Scientist: The binder covers a mostly helical surface of the TipAS antibiotic-recognition domain-containing protein from Campylobacterales, where aromatic and other hydrophobic side chains lie among charged and polar ones.

The target sequence is: MKTNEYIDSCKIALKKEQEKSLLETNNWSHVNKEEVHKNWNLLYAKIAEELDTLNPLDTKAQDFISEHYKIVSVFYKPSKEAYIGMSLFYKEDEGMKTFHKSFHIKMLDFLEEAISIYAYKNL

The starting minibinder, of 69 residues, is: GMTKEELIQKVKDLLEKYGDDWILYSAAAVLALAALDEFKEENDDEEEKEEAKKEVKKLLREAFEKIMQ

This is the structural model for those sequences.
Amino acid sequence: MKTNEYIDSCKIALKKEQEKSLLETNNWSHVNKEEVHKNWNLLYAKIAEELDTLNPLDTKAQDFISEHYKIVSVFYKPSKEAYIGMSLFYKEDEGMKTFHKSFHIKMLDFLEEAISIYAYKNL
Amino acid sequence: GMTKEELIQKVKDLLEKYGDDWILYSAAAVLALAALDEFKEENDDEEEKEEAKKEVKKLLREAFEKIMQ
Repeated sequence: MKTNEYIDSCKIALKKEQEKSLLETNNWSHVNKEEVHKNWNLLYAKIAEELDTLNPLDTKAQDFISEHYKIVSVFYKPSKEAYIGMSLFYKEDEGMKTFHKSFHIKMLDFLEEAISIYAYKNL
Repeated sequence: GMTKEELIQKVKDLLEKYGDDWILYSAAAVLALAALDEFKEENDDEEEKEEAKKEVKKLLREAFEKIMQ
């Protein structure tokens, strides 16, 4: 369970790092949006197929998050806090909630826990 | 600090700037929600904070629905 202070620091990191990335890259002009959309949808479809039995700590789950981080890294390489902040943002924004739930009802909770584990271990 | 009206206009400006792709929508939404958080930290009126939250979230929802049409 994350404290309110830590949650706030993750949101701040996300805001700051995203703003810097947008400024430095002329609003992510380097990103092939069609390719990213395709890769994100393919990854989430794979996760959804296994989510009913997938433990966020398992090697397979962490391999899925590693692929998620690679997709995110096309934009910029988020810090530990910013990456955790992304998982929290997905649960706060109604559009992002709708998108993620369309793959699986458990997607948001899985990503929050699995991303936190990944970020602490690798970032 | 920032008034509710200034917050709403900032959110509209972000959505206009990033408007027609769900990836860029997410950039606008992160910044809009951060601006809402700052407004709430600077404002003591609970009713006005709740109104601001509803209006920001309505704008974000409407923008996302338009993208997905």

Colleague: The binder's second helix supplies most of the interface. Every structure is computed, and every effect reflects how a model rates the predicted interface, with nothing measured.

Scientist: What comes of changing the binder's valine 30 to phenylalanine and phenylalanine 64 to leucine?

Colleague: A predicted loss. In the second helix, Phe30 keeps target Leu14 and Phe89 but trades Gln18 for Lys11 and Lys15. In the third, Leu64 still meets target Gly95. Binder Trp22, Tyr25 and Ser26 all lose some packing, so the new ring may displace the helix, though neither replacement is isolated.

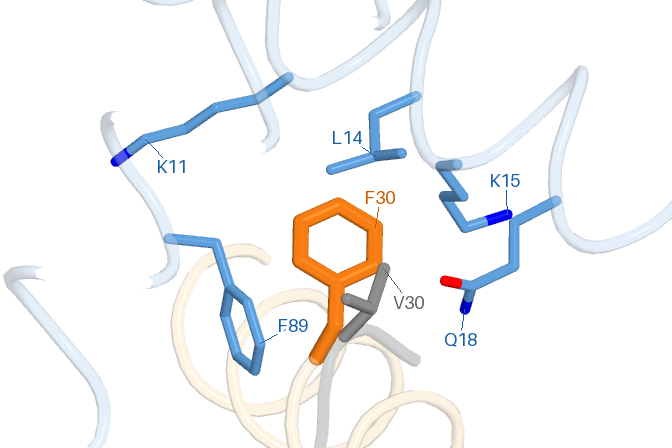
Valine 30 to phenylalanine, old side chain gray and new orange, with target Lys11, Leu14, Lys15, Gln18 and Phe89 in blue. The close-ups each come from a single predicted structure, whose polar contacts are dashed; a bond that most other predictions lack is treated as absent in the text.

Scientist: And lysine 40 to methionine?

Colleague: Predicted affinity is essentially unchanged. Neither side chain at this second-helix position steadily touches the target, and the starting design remains the running best.

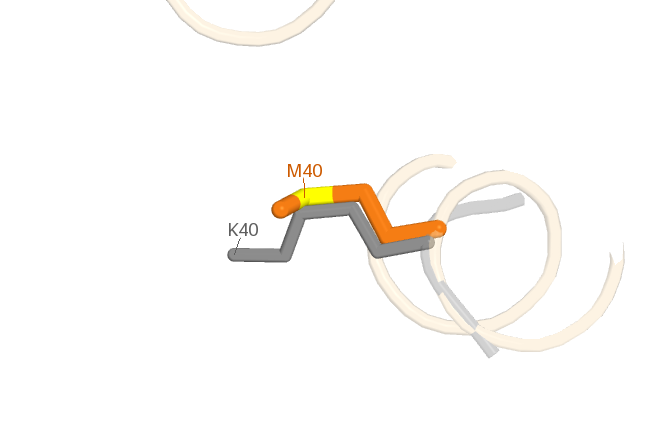
Lysine 40 to methionine, with no target residue near enough to draw.

Scientist: What about leucine 33 to alanine with alanine 34 to methionine?

Colleague: That variant underperforms in silico. Leu33 rests against target Phe89, Glu92 and Asp93, whereas alanine only grazes target Lys15. Met34 keeps target Lys15 and adds Glu19, and contacts shift around the helix's start. The additions probably cannot make up for the leucine's packing.

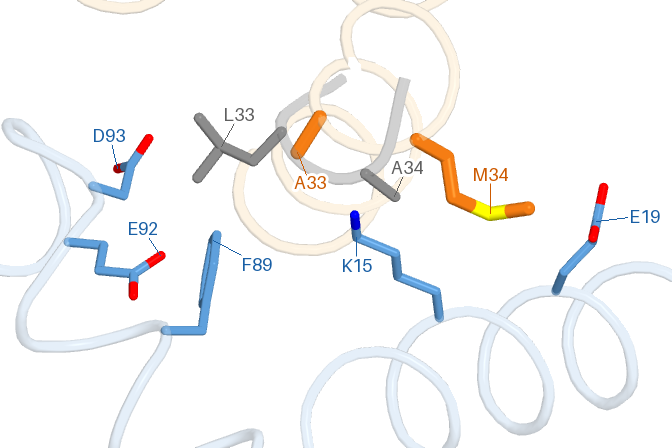
Leucine 33 to alanine and alanine 34 to methionine, with target Lys15, Glu19, Phe89, Glu92 and Asp93.

Scientist: Alanine 27 to tyrosine and leucine 31 to tryptophan?

Colleague: Predicted affinity decreases. Tyr27 reaches target Glu19 but loses alanine's contact with target Trp28 and its backbone hydrogen bond to target Gln18. Position 31 switches from target Glu19 to Lys15. Two bulky rings may keep the middle of the helix from sitting close.

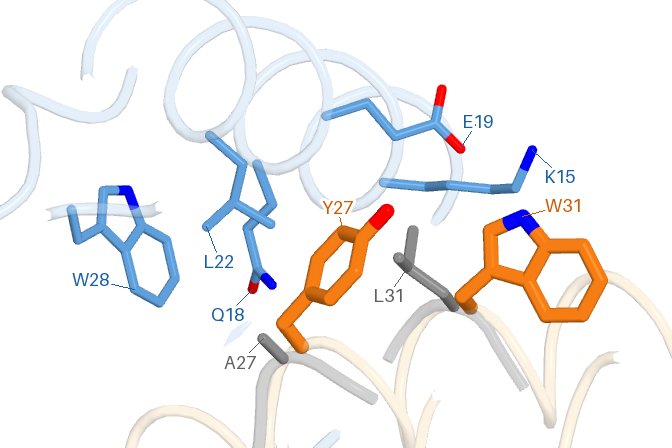
Alanine 27 to tyrosine and leucine 31 to tryptophan, with target Lys15, Gln18, Glu19, Leu22 and Trp28.

Scientist: How does tryptophan 22 to proline fare alongside serine 26 to isoleucine?

Colleague: It outperforms the start in silico and becomes the running best. The contacts don't explain why. Pro22 gives up tryptophan's hydrogen bond to target His37 and its packing against His37, Trp40 and Phe99, while Ile26 meets target Phe89 and Met96 as serine does. Proline may suit the helix's beginning, or isoleucine the hydrophobic patch.

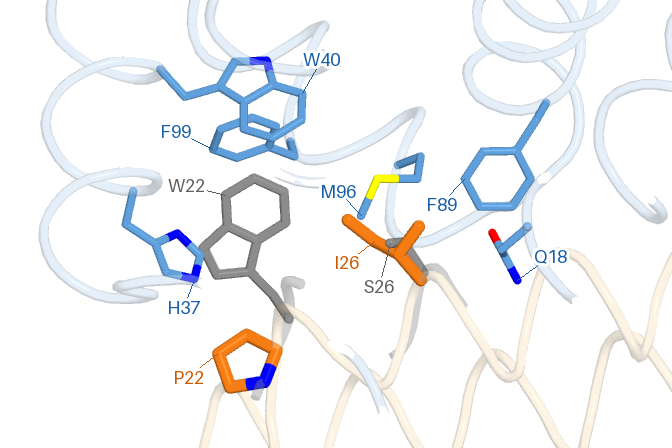
Tryptophan 22 to proline and serine 26 to isoleucine, with target His37, Trp40, Phe89, Met96 and Phe99.

Scientist: From there, alanine 29 to tyrosine and leucine 31 to arginine?

Colleague: A large predicted loss. The binder cannot be placed reliably, so its new contacts are unknown. Ala29 sits against target Phe89, where tyrosine may not fit, although exchanging the leucine beside target Glu19 could also matter.

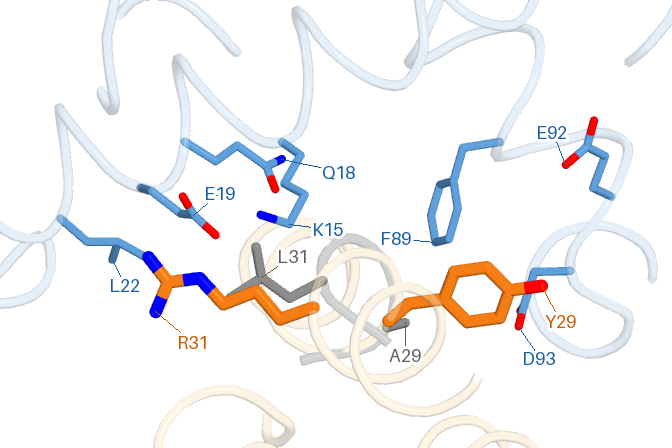
Alanine 29 to tyrosine and leucine 31 to arginine, with target Glu19, Phe89 and their neighbors.

Scientist: What of proline 22 to leucine, isoleucine 26 to serine and lysine 40 to methionine?

Colleague: Predicted affinity increases, and all three carry forward. Where proline has no steady partner, binder Leu22 reaches target His37, Met96 and Phe99. Ser26 keeps target Phe89 and Met96, Met40 stays out of contact, and binder Phe64 gains target Thr98 and Phe99. Leucine's hydrophobic packing is a plausible cause, but this variant doesn't isolate it.

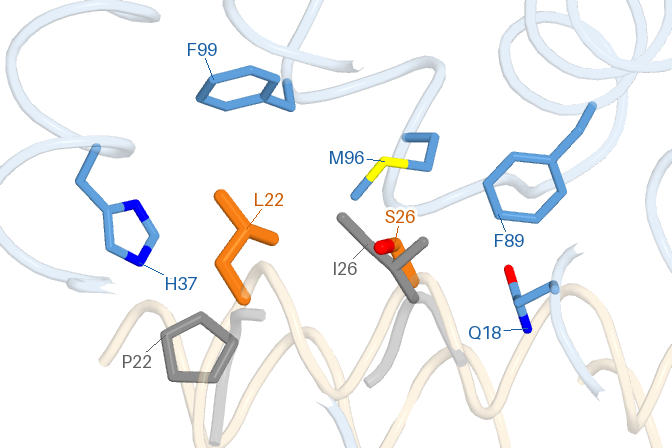
Proline 22 to leucine and isoleucine 26 to serine, with target Gln18, His37, Phe89, Met96 and Phe99.

Scientist: Leucine 24 to alanine, tyrosine 25 to phenylalanine and alanine 29 to proline?

Colleague: Together they underperform badly in silico. Phe25 lacks tyrosine's hydroxyl, loses the hydrogen bond to target Asp93 and moves to target Trp28, Trp40 and Phe75. Position 24 leaves target Lys33 for Trp40, also suggesting a reseated helix. Pro29 still touches target Phe89, but a proline within a helix may distort it.

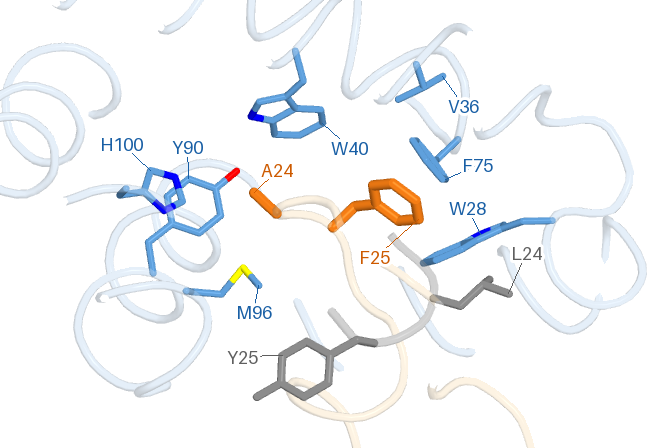
Leucine 24 to alanine and tyrosine 25 to phenylalanine, the old binder overlaid on the new pose, with target Trp28, Trp40, Phe75 and Met96.

Scientist: And leucine 22 to histidine with isoleucine 23 to leucine?

Colleague: This pair gives a predicted loss. His22 hydrogen-bonds to target His37 but lets go of Met96 and Phe99, while Leu23 loses target Trp28 and His37. The polar bond seems a poor trade for that packing.

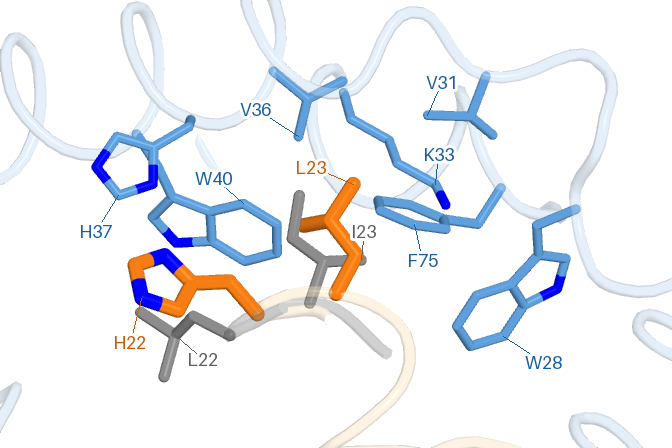
Leucine 22 to histidine and isoleucine 23 to leucine, with target Trp28, Lys33, Val36, His37 and Phe75.

Scientist: Glutamate 42 to aspartate?

Colleague: The prediction stays about level, so the running best stands. This second-helix position keeps its charge and has no lasting target contact either way.

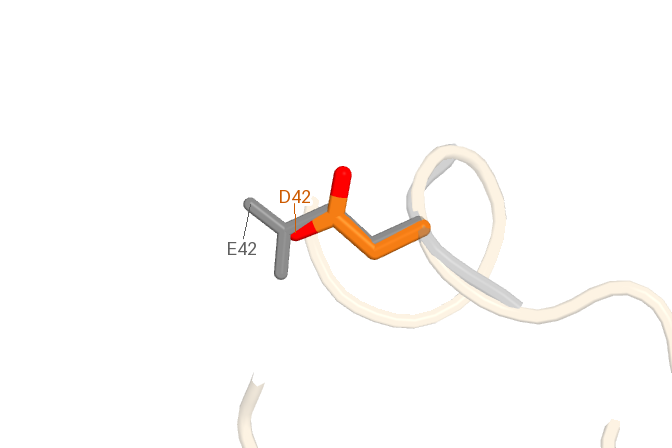
Glutamate 42 to aspartate, with no target residue close enough to show.

Scientist: What happens with leucine 24 to asparagine and phenylalanine 64 to methionine?

Colleague: Predicted affinity decreases sharply. Asn24 hydrogen-bonds to target Lys33 in place of leucine's packing, and Met64 keeps target Gly95 but loses Thr98 and Phe99. Binder Leu22 also slips off target Met96. Thinner hydrophobic coverage at either site could be responsible.

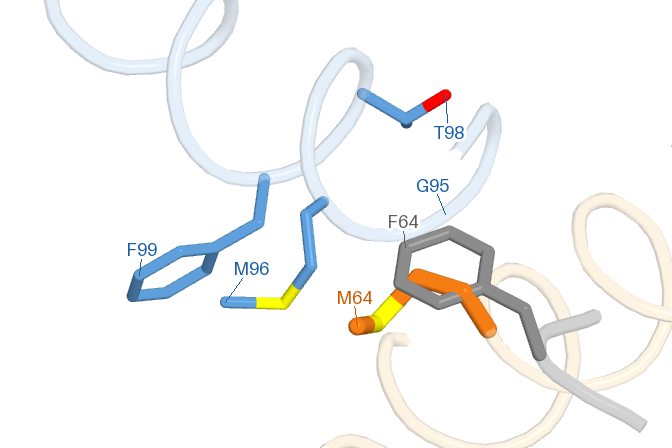
Phenylalanine 64 to methionine, with target Gly95, Met96, Thr98 and Phe99.

Scientist: And leucine 24 to tryptophan?

Colleague: A predicted gain, making this the running best. Leucine touches only target Lys33, while tryptophan also lies against Trp28, Val31 and Phe75 and hydrogen-bonds to the backbone of target Asn27. Binder Ile23 trades target Trp28 and Lys33 for Trp40. This lone replacement earns the credit, probably because its ring offers both a broad surface and a hydrogen-bond donor.

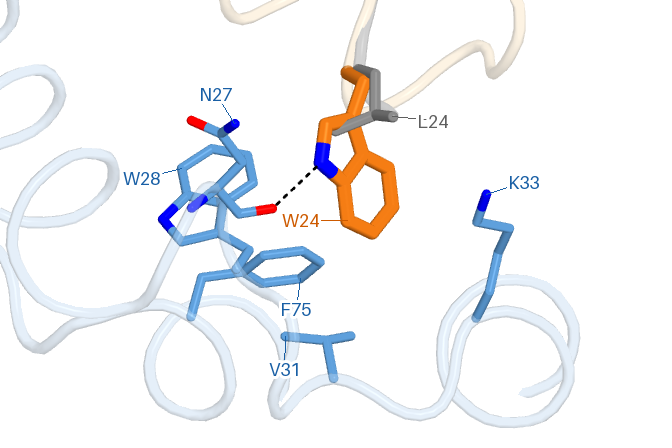
Leucine 24 to tryptophan, with target Asn27, Trp28, Val31, Lys33 and Phe75.

Scientist: How about aspartate 21 to glutamate?

Colleague: It underperforms in silico. In the loop before the second helix, Glu21 keeps the hydrogen bond to target His37 and adds contact with Lys33, while binder Ala27 loses packing against target Gln18. These contacts don't clearly explain the result; the longer side chain may be harder to hold in place.

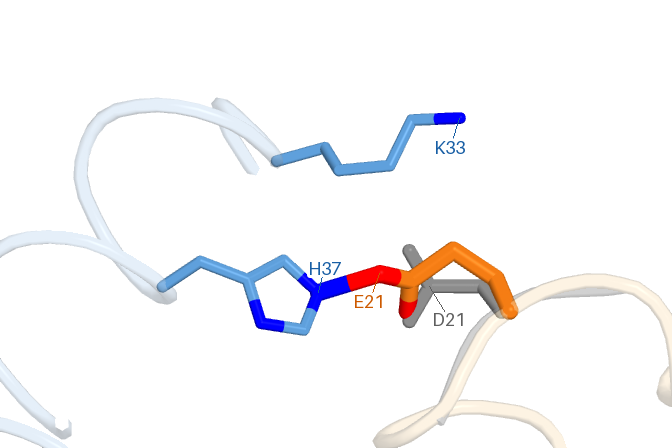
Aspartate 21 to glutamate, with target Lys33 and His37.

Scientist: Aspartate 21 to glutamine plus tyrosine 25 to threonine?

Colleague: The predicted loss is large, and no trustworthy arrangement of the complex emerges. In the running best, Asp21 hydrogen-bonds to target His37, and Tyr25 bonds to target Asp93 while covering Met96. Removing the charge and the ring together may undo both anchors.

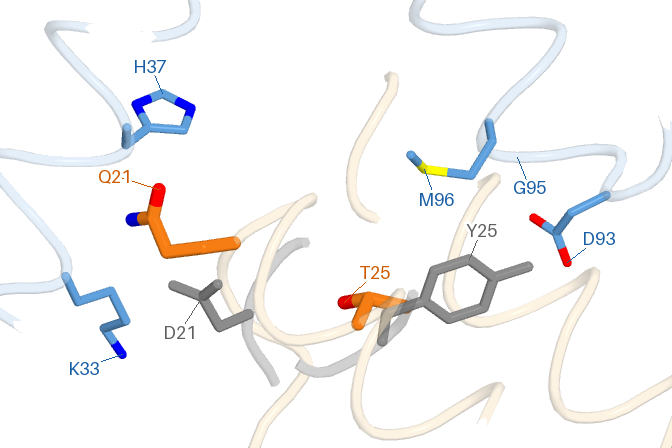
Aspartate 21 to glutamine and tyrosine 25 to threonine, with target Lys33, His37, Asp93, Gly95 and Met96.

Scientist: What about aspartate 21 to glutamate, tryptophan 24 to isoleucine and alanine 29 to tyrosine?

Colleague: Predicted affinity decreases steeply, leaving the binder's position uncertain. Isoleucine cannot supply tryptophan's hydrogen bond to target Asn27, tyrosine may crowd target Phe89, and Glu21 is already unfavorable alone. Their shares cannot be separated.

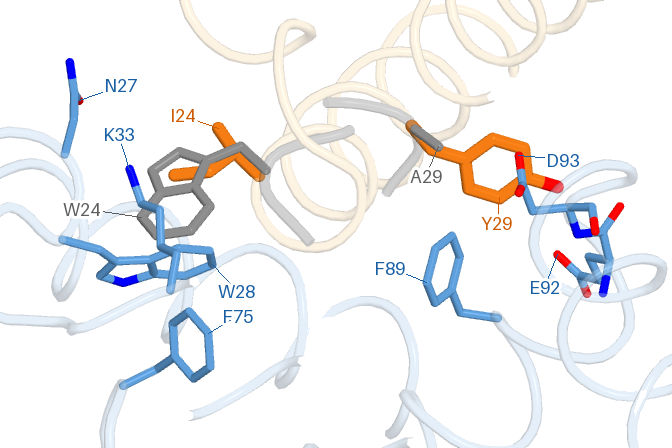
Tryptophan 24 to isoleucine and alanine 29 to tyrosine, with target Asn27, Trp28, Phe75 and Phe89.

Scientist: And lysine 17 to arginine?

Colleague: There is no appreciable predicted change, so lysine stays. Both positive side chains merely brush target Asn27 from the first helix.

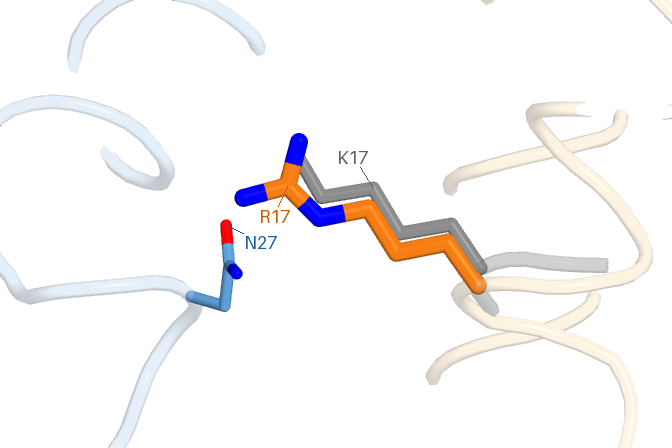
Lysine 17 to arginine, with target Asn27.

Scientist: Which design is best overall?

Colleague: The one carrying tryptophan 22 to leucine, leucine 24 to tryptophan and lysine 40 to methionine, the last probably a passenger. It far outperforms the start in silico, with a confidently modelled interface.

Its sequence is: GMTKEELIQKVKDLLEKYGDDLIWYSAAAVLALAALDEFMEENDDEEEKEEAKKEVKKLLREAFEKIMQ

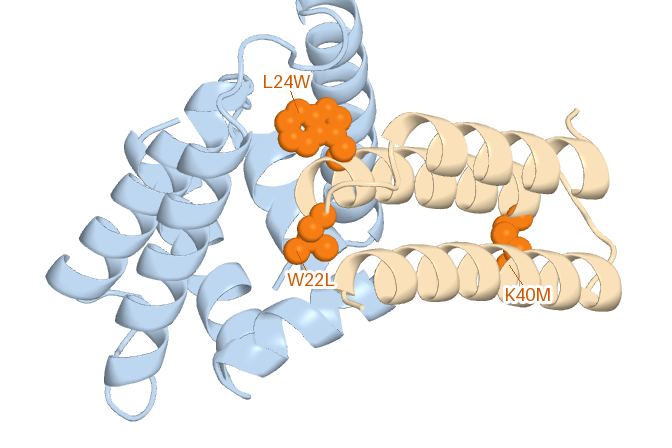
The whole final complex, target pale blue and binder pale orange, with side chains that differ from the start as orange spheres.

Scientist: So what does this target want from a binder?

Colleague: The predictions favor a closely seated, largely hydrophobic helix. They prefer tryptophan at binder position 24, against target Trp28 and Phe75, with aliphatic Leu22 and Ile23 beside it on the binder and aromatic Phe64 reaching target Phe99. For polar anchors, they favor a short Asp21 at target His37 and Tyr25 at target Asp93. Further along the binder, they favor small Ala27 and Ala29 and moderately sized, nonpolar Val30, Leu31 and Leu33.

They disfavor bulky rings at binder positions 27, 29 and 30, proline within the helix, and trading hydrophobic packing for a lone hydrogen bond. Only the preferences at 21 and 24 rest on single replacements; the others are inferred from combined changes.